Target, an Hpt domain-containing protein from Micrococcaceae (possibly a single domain of it): MPEEALFDPQIIHTLAANLGNKALAYRFLSDYLDLLPRRKSRIIDALGDRDPEVAMDAILSLKITSAMVGAQDAENRCRILQSLVTQGNLGTAALEATALGNSIDALAADAQQILTFHDLLSPGGG

Starting binder, a 118-residue nanobody (VHH): QVQLQESGGGLVQAGGSLRLSCAASGTDESPKLMGWYRQAPGKERELVAGILLDVLTMYADSVKSRFTISRDNAKNTVYLQMNSLKPEDTAVYYCAADHFRGDGLDYWGQGTQVTVSS

Predicted complex (target, then binder):
């Protein structure tokens, strides 16, 4: 089955247009990417510790930030994790969190290509 | 440490309006992302609205055109204006914030109850 798109770049383009500043918009995307490994690990660790309260807080944090930068795959995986934790299905949630970890590299690679192209095309770089 | 204080909840009749406020304290730095979640009994906590860098807003489909998120940077406060309220909007509403620092911390408020009667 086709996978969902990893990013909707229109969201970052809309942010850039509303700010009147492409560099700020893409810096926000870069900040999001820099935090992904730590935020992912918080989810995995909380589920491994069987701590649904901490897991839910970590999942919801990643979900909203992924939505706001257009990281659709990460947002969708967080939606699935949220549902599993709410149902008390922590074992399946831990498996899905591992799958999220595996998808983060693909997400980062796609987003870095977007950032690299904009750095090459942007006159200030910043 | 950052603290979030929600206010403005209460009981209102269907069709009415409420404005929720969330004041951030404990730092001079304004969060880059602020948002509102809600949770009704027996349901998952869901995103209601978010505002990023004071310009990009996002809304759940169920509240589009009825709710407006806004921010007053001078007061370090985010608002949720809720119009044309329906009984299905009944929930505890939570404020959340993210500064996008290296620490990666999230902050949640205690929640404020909104009850919409028929």
């Amino acid at each position: 089955m086709p996978e969902e798109a990893l990013f909707d770049p229109q969201i970052i383009h809309t942010l850039a247009a509303n700010l009147g500043n492409k560099a700020l918009a893409y810096r926000f995307l870069s900040d999001y990417l820099d935090l992904l490994p730590r935020r992912k690990s918080r989810i995995i660790d909380a589920l491994g510790d069987r701590d649904p309260e901490v897991a839910m807080d970590a999942i919801l944090s990643l979900k909203i930030t992924s939505a706001m930068v257009g990281a659709q795959d990460a947002e969708n995986r967080c939606r699935i994790l949220q549902s599993l934790v709410t149902q008390g299905n922590l074992g399946t949630a831990a498996l899905e969190a591992t799958a999220l970890g595996n998808s983060i590299d693909a997400l980062a690679a796609d987003a870095q290509q977007i950032l690299t192209f904009h750095d090459l095309l942007s006159p200030g770089g910043g | 440490q950052v603290q979030l204080q929600e206010s403005g909840g209460g009981l209102v009749q269907a069709g009415g309006s409420l404005r929720l406020s969330c004041a951030a304290s404990g730092t001079d730095e304004s969060p880059k992302l602020m948002g509102w979640y809600r949770q009704a009994p027996g349901k998952e906590r869901e995103l209601v609205a978010g505002i990023l860098l004071d310009v990009l807003t996002m809304y759940a489909d169920s509240v589009k055109s009825r709710f407006t998120i806004s921010r007053d940077n001078a007061k370090n406060t985010v608002y949720l204006q809720m119009n044309s309220l329906k009984p299905e909007d009944t929930a505890v509403y939570y404020c959340a914030a993210d500064h996008f620092r290296g620490d990666g911390l999230d902050y949640w408020g205690q929640g404020t109850q909104v009850t919409v009667s028929s």

The site lay on the target's helices, where nonpolar L15, L19, L24, F28, L35, L60, I64 and M68 were accompanied by charged D31, R38, R39, R42 and D57. The binder's CDR2 faced target L15, N18, L19 and M68, its CDR3 reached F28, L35 and the arginines, and its framework lay against L60, I64 and Q82. Numbering is sequential along each chain and follows no antibody scheme.

All structures and binding effects described here were predicted by computation, and none was measured. Each mutant was built on and compared with the reference, the highest-ranked design up to that point. Edits always refer to the binder.

## Mutant 1: L53G and M58A

Both edits shortened CDR2 side chains: L53 had touched target L19, and M58 had rested on target A67 and M68. The mutant ranked far worse and could not be placed reliably on the target. Lost nonpolar surface was a plausible cause, although the edits could not be separated.

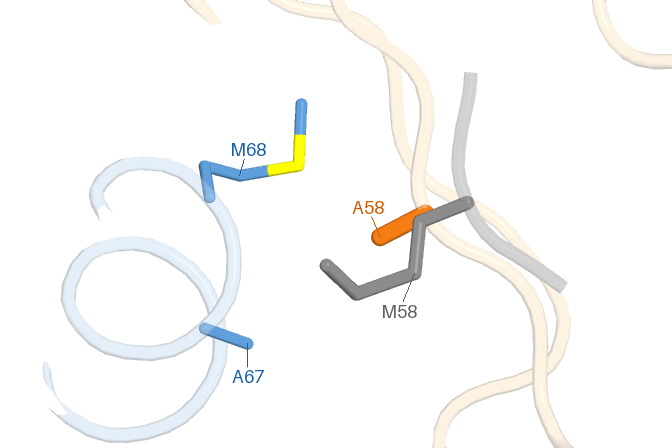
M58A beside target A67 and M68, with the old side chain in gray, the new one in orange and target residues in blue. Each close-up shows one of several predicted models, with close polar atoms joined by dashes; only those that persist from model to model count as bonds in the text.

## Mutant 2: M58K

Lysine replaced the methionine lying against target A67 and M68. The ranking was about the same, and the reference stood. K58 kept both contacts, probably because its hydrocarbon stem could substitute for methionine.

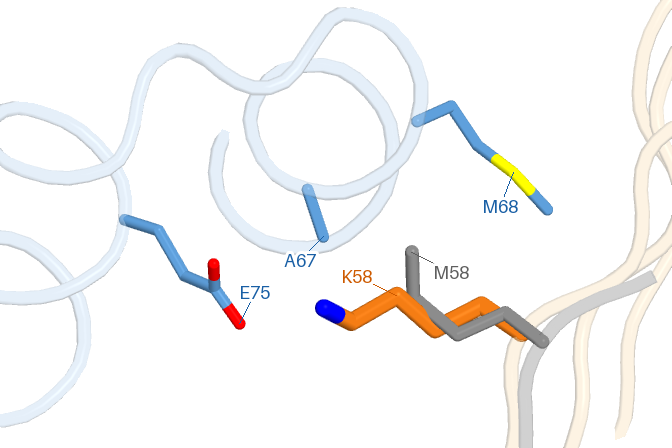
M58K with target A67, M68 and E75.

## Mutant 3: F100M

In CDR3, F100 had contacted target F28, L35 and T65. With methionine there, the design ranked better and became the reference. M100 retained those partners and added target D31 and Y32, suggesting that a flexible chain followed this surface more closely than a rigid ring.

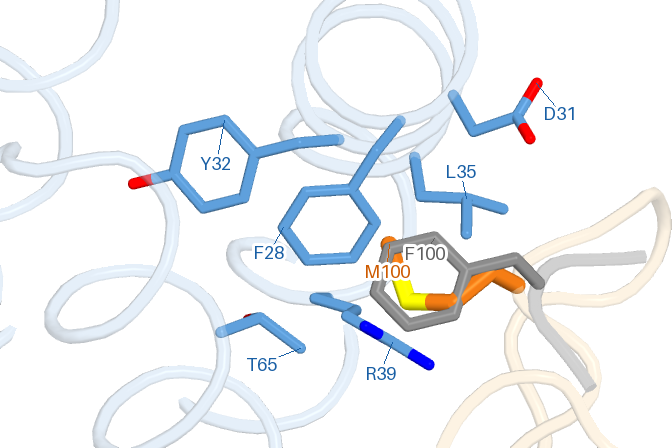
F100M among target F28, D31, Y32, L35, R39 and T65.

## Mutant 4: M58I

A branched side chain took the place of M58, the neighbour of target A67 and M68. This mutant ranked roughly level with the reference and was not retained. I58 kept M68 and exchanged A67 for target I64, apparently an even trade.

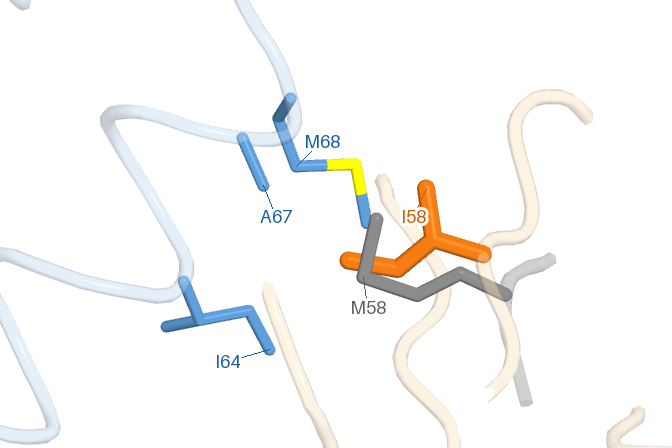
M58I with target I64, A67 and M68.

## Mutant 5: L53A and R101L

In the reference, L53 leaned on target L24, while R101 in CDR3 only grazed target L35. The pair ranked worse. A53 met target F28 instead, L101 stayed peripheral, and binder M100 lost target F28 and Y32. That weakened packing may have outweighed a new salt bridge from binder D103 to target R38.

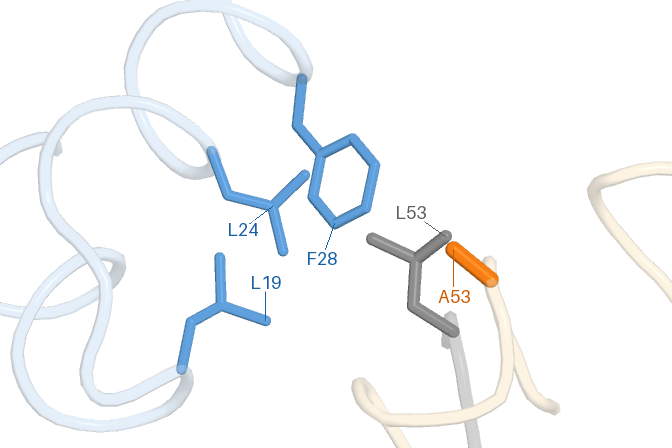
L53A near target L19, L24 and F28.

## Mutant 6: V55S and D103E

V55 in CDR2 had sat against target L19, and D103 had been in marginal contact with target R38. Together the edits ranked far worse. S55 merely brushed target N18 and L19, and E103 stayed marginal. Losing nonpolar cover on L19 seemed the likelier cause, but neither edit was tested alone.

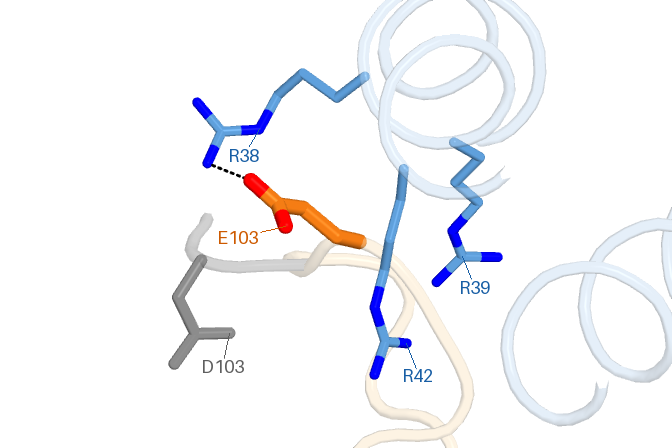
D103E near target R38, R39 and R42, with the old binder superimposed on the new pose.

## Mutant 7: L52F

This CDR2 edit enlarged a leucine that touched target F28 and M68. It ranked worse. F52 had the same partners, while binder L56 shifted from target N18 to L15. The ring may have crowded the loop, though the contacts gave no clear explanation.

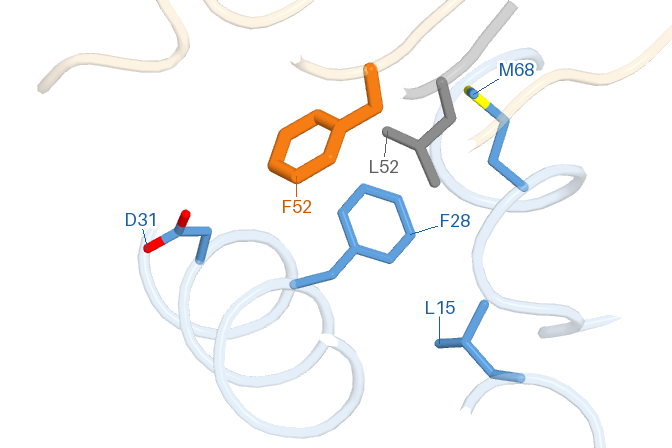
L52F with target L15, F28, D31 and M68.

## Mutant 8: L33S

Serine replaced L33 of CDR1, which had rested on target I64. The ranking hardly moved, so the reference was kept. S33 only skimmed target M68, but binder K32 gained target F28 and binder Y37 moved from target L60 to I64. These rearrangements may have offset the lost packing.

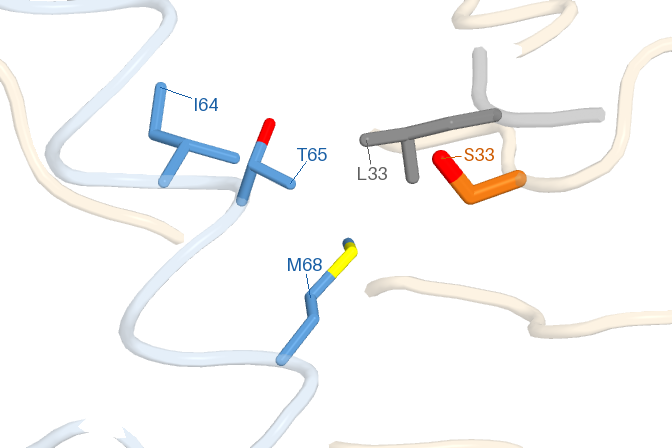
L33S near target I64, T65 and M68.

## Mutant 9: L33D and V55P

The residues touching target I64 and L19 became aspartate and proline, respectively. The result ranked far worse, with no dependable binding pose. A charge beside nonpolar target residues, a proline constraining CDR2, or both could have been responsible.

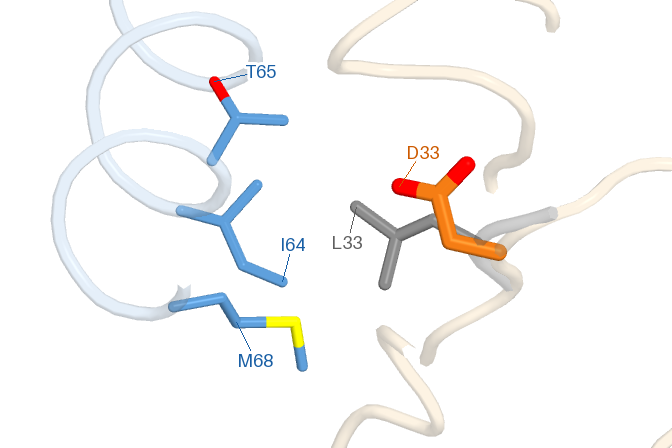
L33D near target I64, T65 and M68, with the mutant superimposed on the earlier design's pose.

## Mutant 10: L33V and L53Y

L33, against target I64, was made smaller, and L53, against target L24, was made aromatic. The combination ranked better and was adopted as the reference. V33 touched target F28 as well as I64, Y53 spanned target L19 and L24, and binder L52 also reached L19. Fuller coverage of this nonpolar patch probably helped, though neither edit could be credited individually.

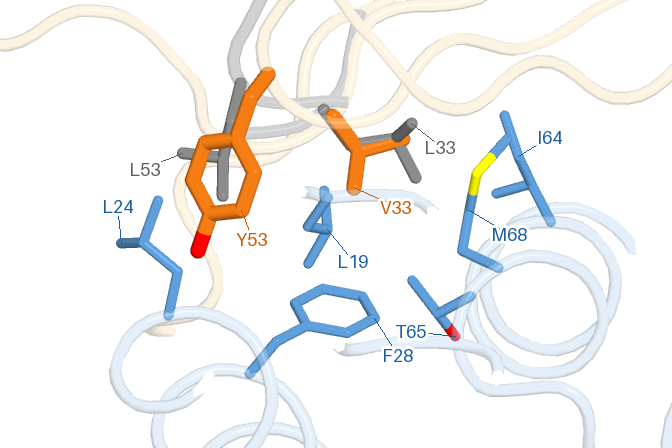
L33V and L53Y with target L19, L24, F28, I64, T65 and M68.

## Mutant 11: L56Y

In CDR2, L56 had contacted target N18 and M68. Tyrosine ranked better and was carried forward. Y56 kept the same partners, while binder V33 gained target M68 and binder R45 recovered a backbone hydrogen bond to target Q82. A broad ring with a polar tip may have suited this boundary between an amide and a methionine.

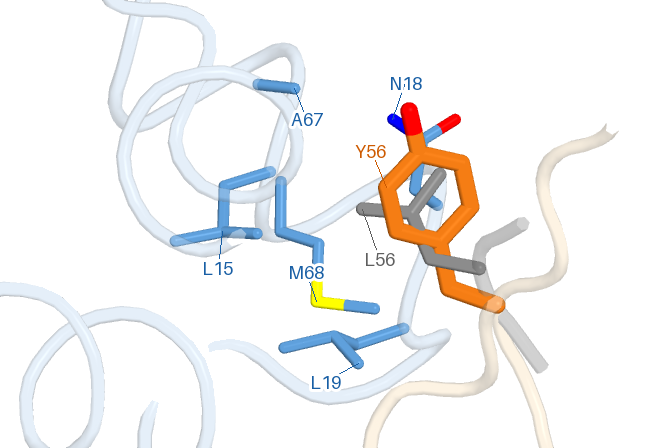
L56Y with target L15, N18, L19, A67 and M68.

## Mutant 12: G104I and L105T

Both CDR3 residues had been at the fringe, G104 near target L35, R39 and R42, and L105 near R42. This mutant ranked better, making it the new reference. I104 had no persistent target contact and T105 remained marginal, so direct contacts did not explain the gain. Binder Y37 and R45 now met target L60, and R45 formed a salt bridge with target D57, hinting at an indirect effect on the pose.

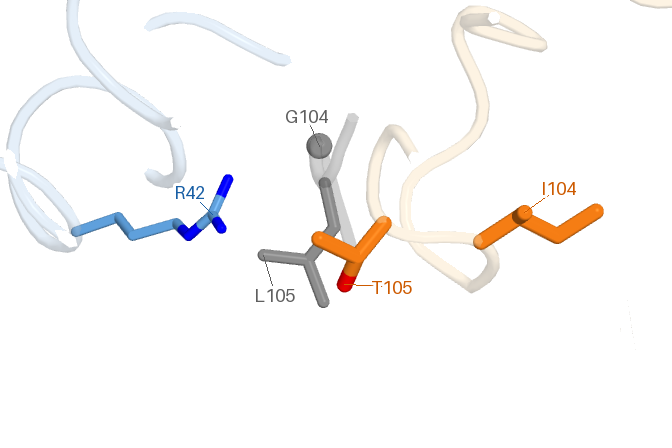
G104I and L105T near target R42, with the old binder superimposed on the new pose.

## Mutant 13: V55L

The valine on target L19 was lengthened to leucine. No real change in ranking followed, and valine was kept. L55 also lay against L19, so either aliphatic side chain seemed sufficient.

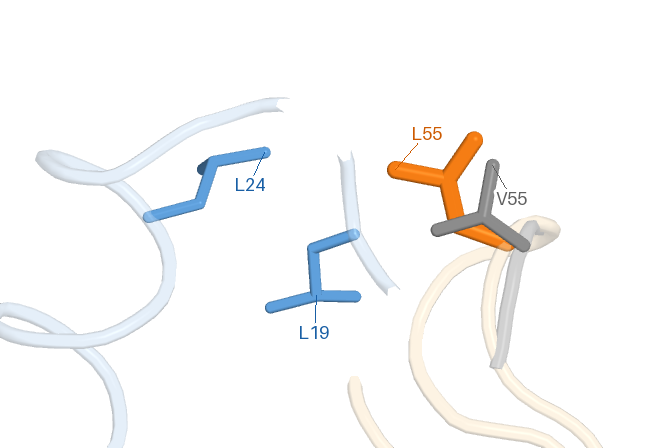
V55L with target L19 and L24.

## Mutant 14: M100F

Phenylalanine was restored where M100 touched target F28, D31, Y32, L35 and T65. The reversion ranked worse. F100 held all these partners except Y32, supporting the inference that methionine's flexible reach mattered.

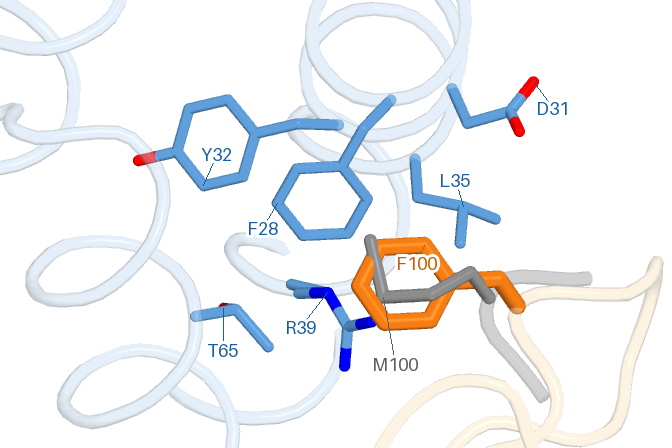
M100F among target F28, D31, Y32, L35, R39 and T65.

## Mutant 15: L52I and G102H

L52 had contacted target L19, F28 and M68, whereas G102 in CDR3 had barely reached target L35 and R38. The double mutant ranked worse. I52 kept the leucine's partners, and H102 lay against L35 and hydrogen-bonded to R38 and the backbone of target D34. However, binder Y56 lost target M68 and binder M58 lost target A67, so disturbed CDR2 packing may have cost more than the new bonds supplied.

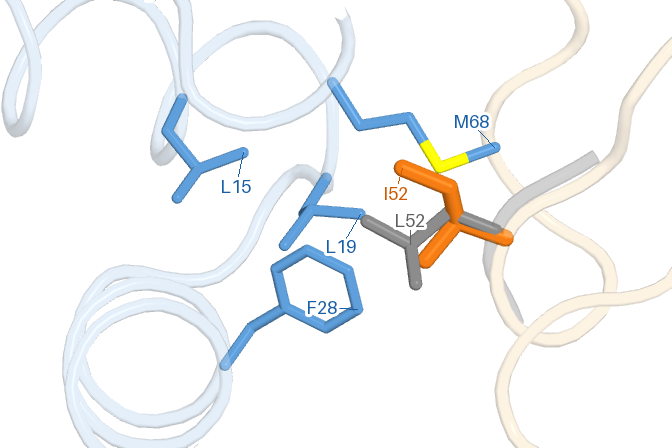
L52I with target L15, L19, F28 and M68.

## Mutant 16: Y56T

Threonine replaced the tyrosine lying against target N18 and M68. This single edit ranked far worse. T56 made only glancing contact with target N18, L19 and M68, and was presumably too short to fill the space.

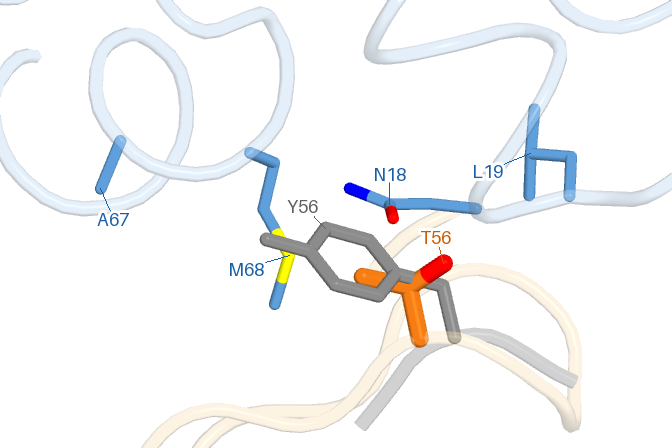
Y56T near target N18, L19, A67 and M68.

## Mutant 17: Y53A and Y56I

Two CDR2 rings were removed, Y53 from target L19 and L24 and Y56 from target N18 and M68. The design ranked far worse. A53 scarcely reached L19, I56 touched N18 and L19 but not M68, and binder V33 and M100 both lost target F28. The smaller residues probably left the patch poorly covered, in shares that could not be assigned.

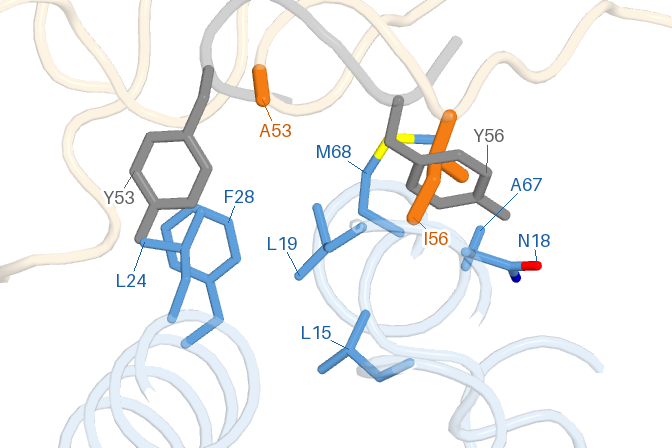
Y53A and Y56I with target L15, N18, L19, L24, F28, A67 and M68.

## Final design and target preferences

Mutant 12 was the best overall. It carried L33V, L53Y, L56Y, F100M, G104I and L105T, ranked far better than the starting binder, and had a confidently predicted interface.

Final sequence: QVQLQESGGGLVQAGGSLRLSCAASGTDESPKVMGWYRQAPGKERELVAGILYDVYTMYADSVKSRFTISRDNAKNTVYLQMNSLKPEDTAVYYCAADHMRGDITDYWGQGTQVTVSS

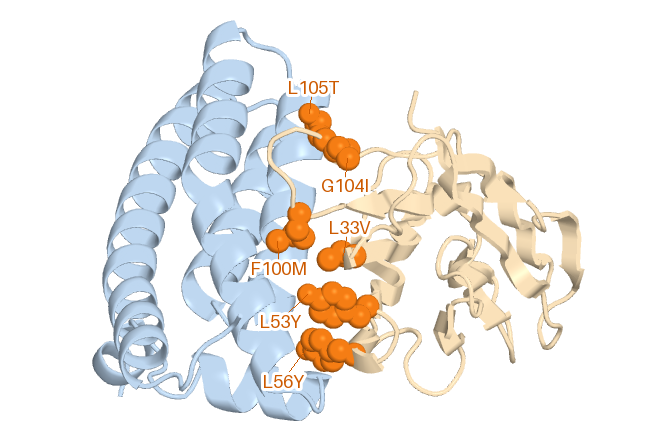
The final complex, with the target in pale blue, the binder in pale orange and side chains that differ from the start as orange spheres.

The predictions favored broad coverage of target L19, L24, F28 and M68 by CDR2. Binder position 56 did best with tyrosine, and position 52 with leucine. Valine or leucine served at 55, and tyrosine at 53 was favored together with valine at 33. In CDR3, methionine at 100 was preferred to phenylalanine against target F28, Y32 and L35. Position 58 tolerated methionine, lysine or isoleucine, and 33 tolerated serine. The I104 and T105 pair appeared to help indirectly.

Around this core, modelled salt bridges joined binder K32, R45, D98 and D106 to target D31, D57, R39 and R42, respectively, while binder Y37, L47 and W108 covered target L60 and I64. None of these binder residues was varied.

The predictions argued against threonine at 56 and phenylalanine at 52. On the evidence of paired edits only, they also disfavored glycine or alanine at 53, serine or proline at 55, and aspartate at 33. Above all, they favored keeping the nonpolar core well covered, since added polar bonds at its edge did not rescue mutants that lost packing there.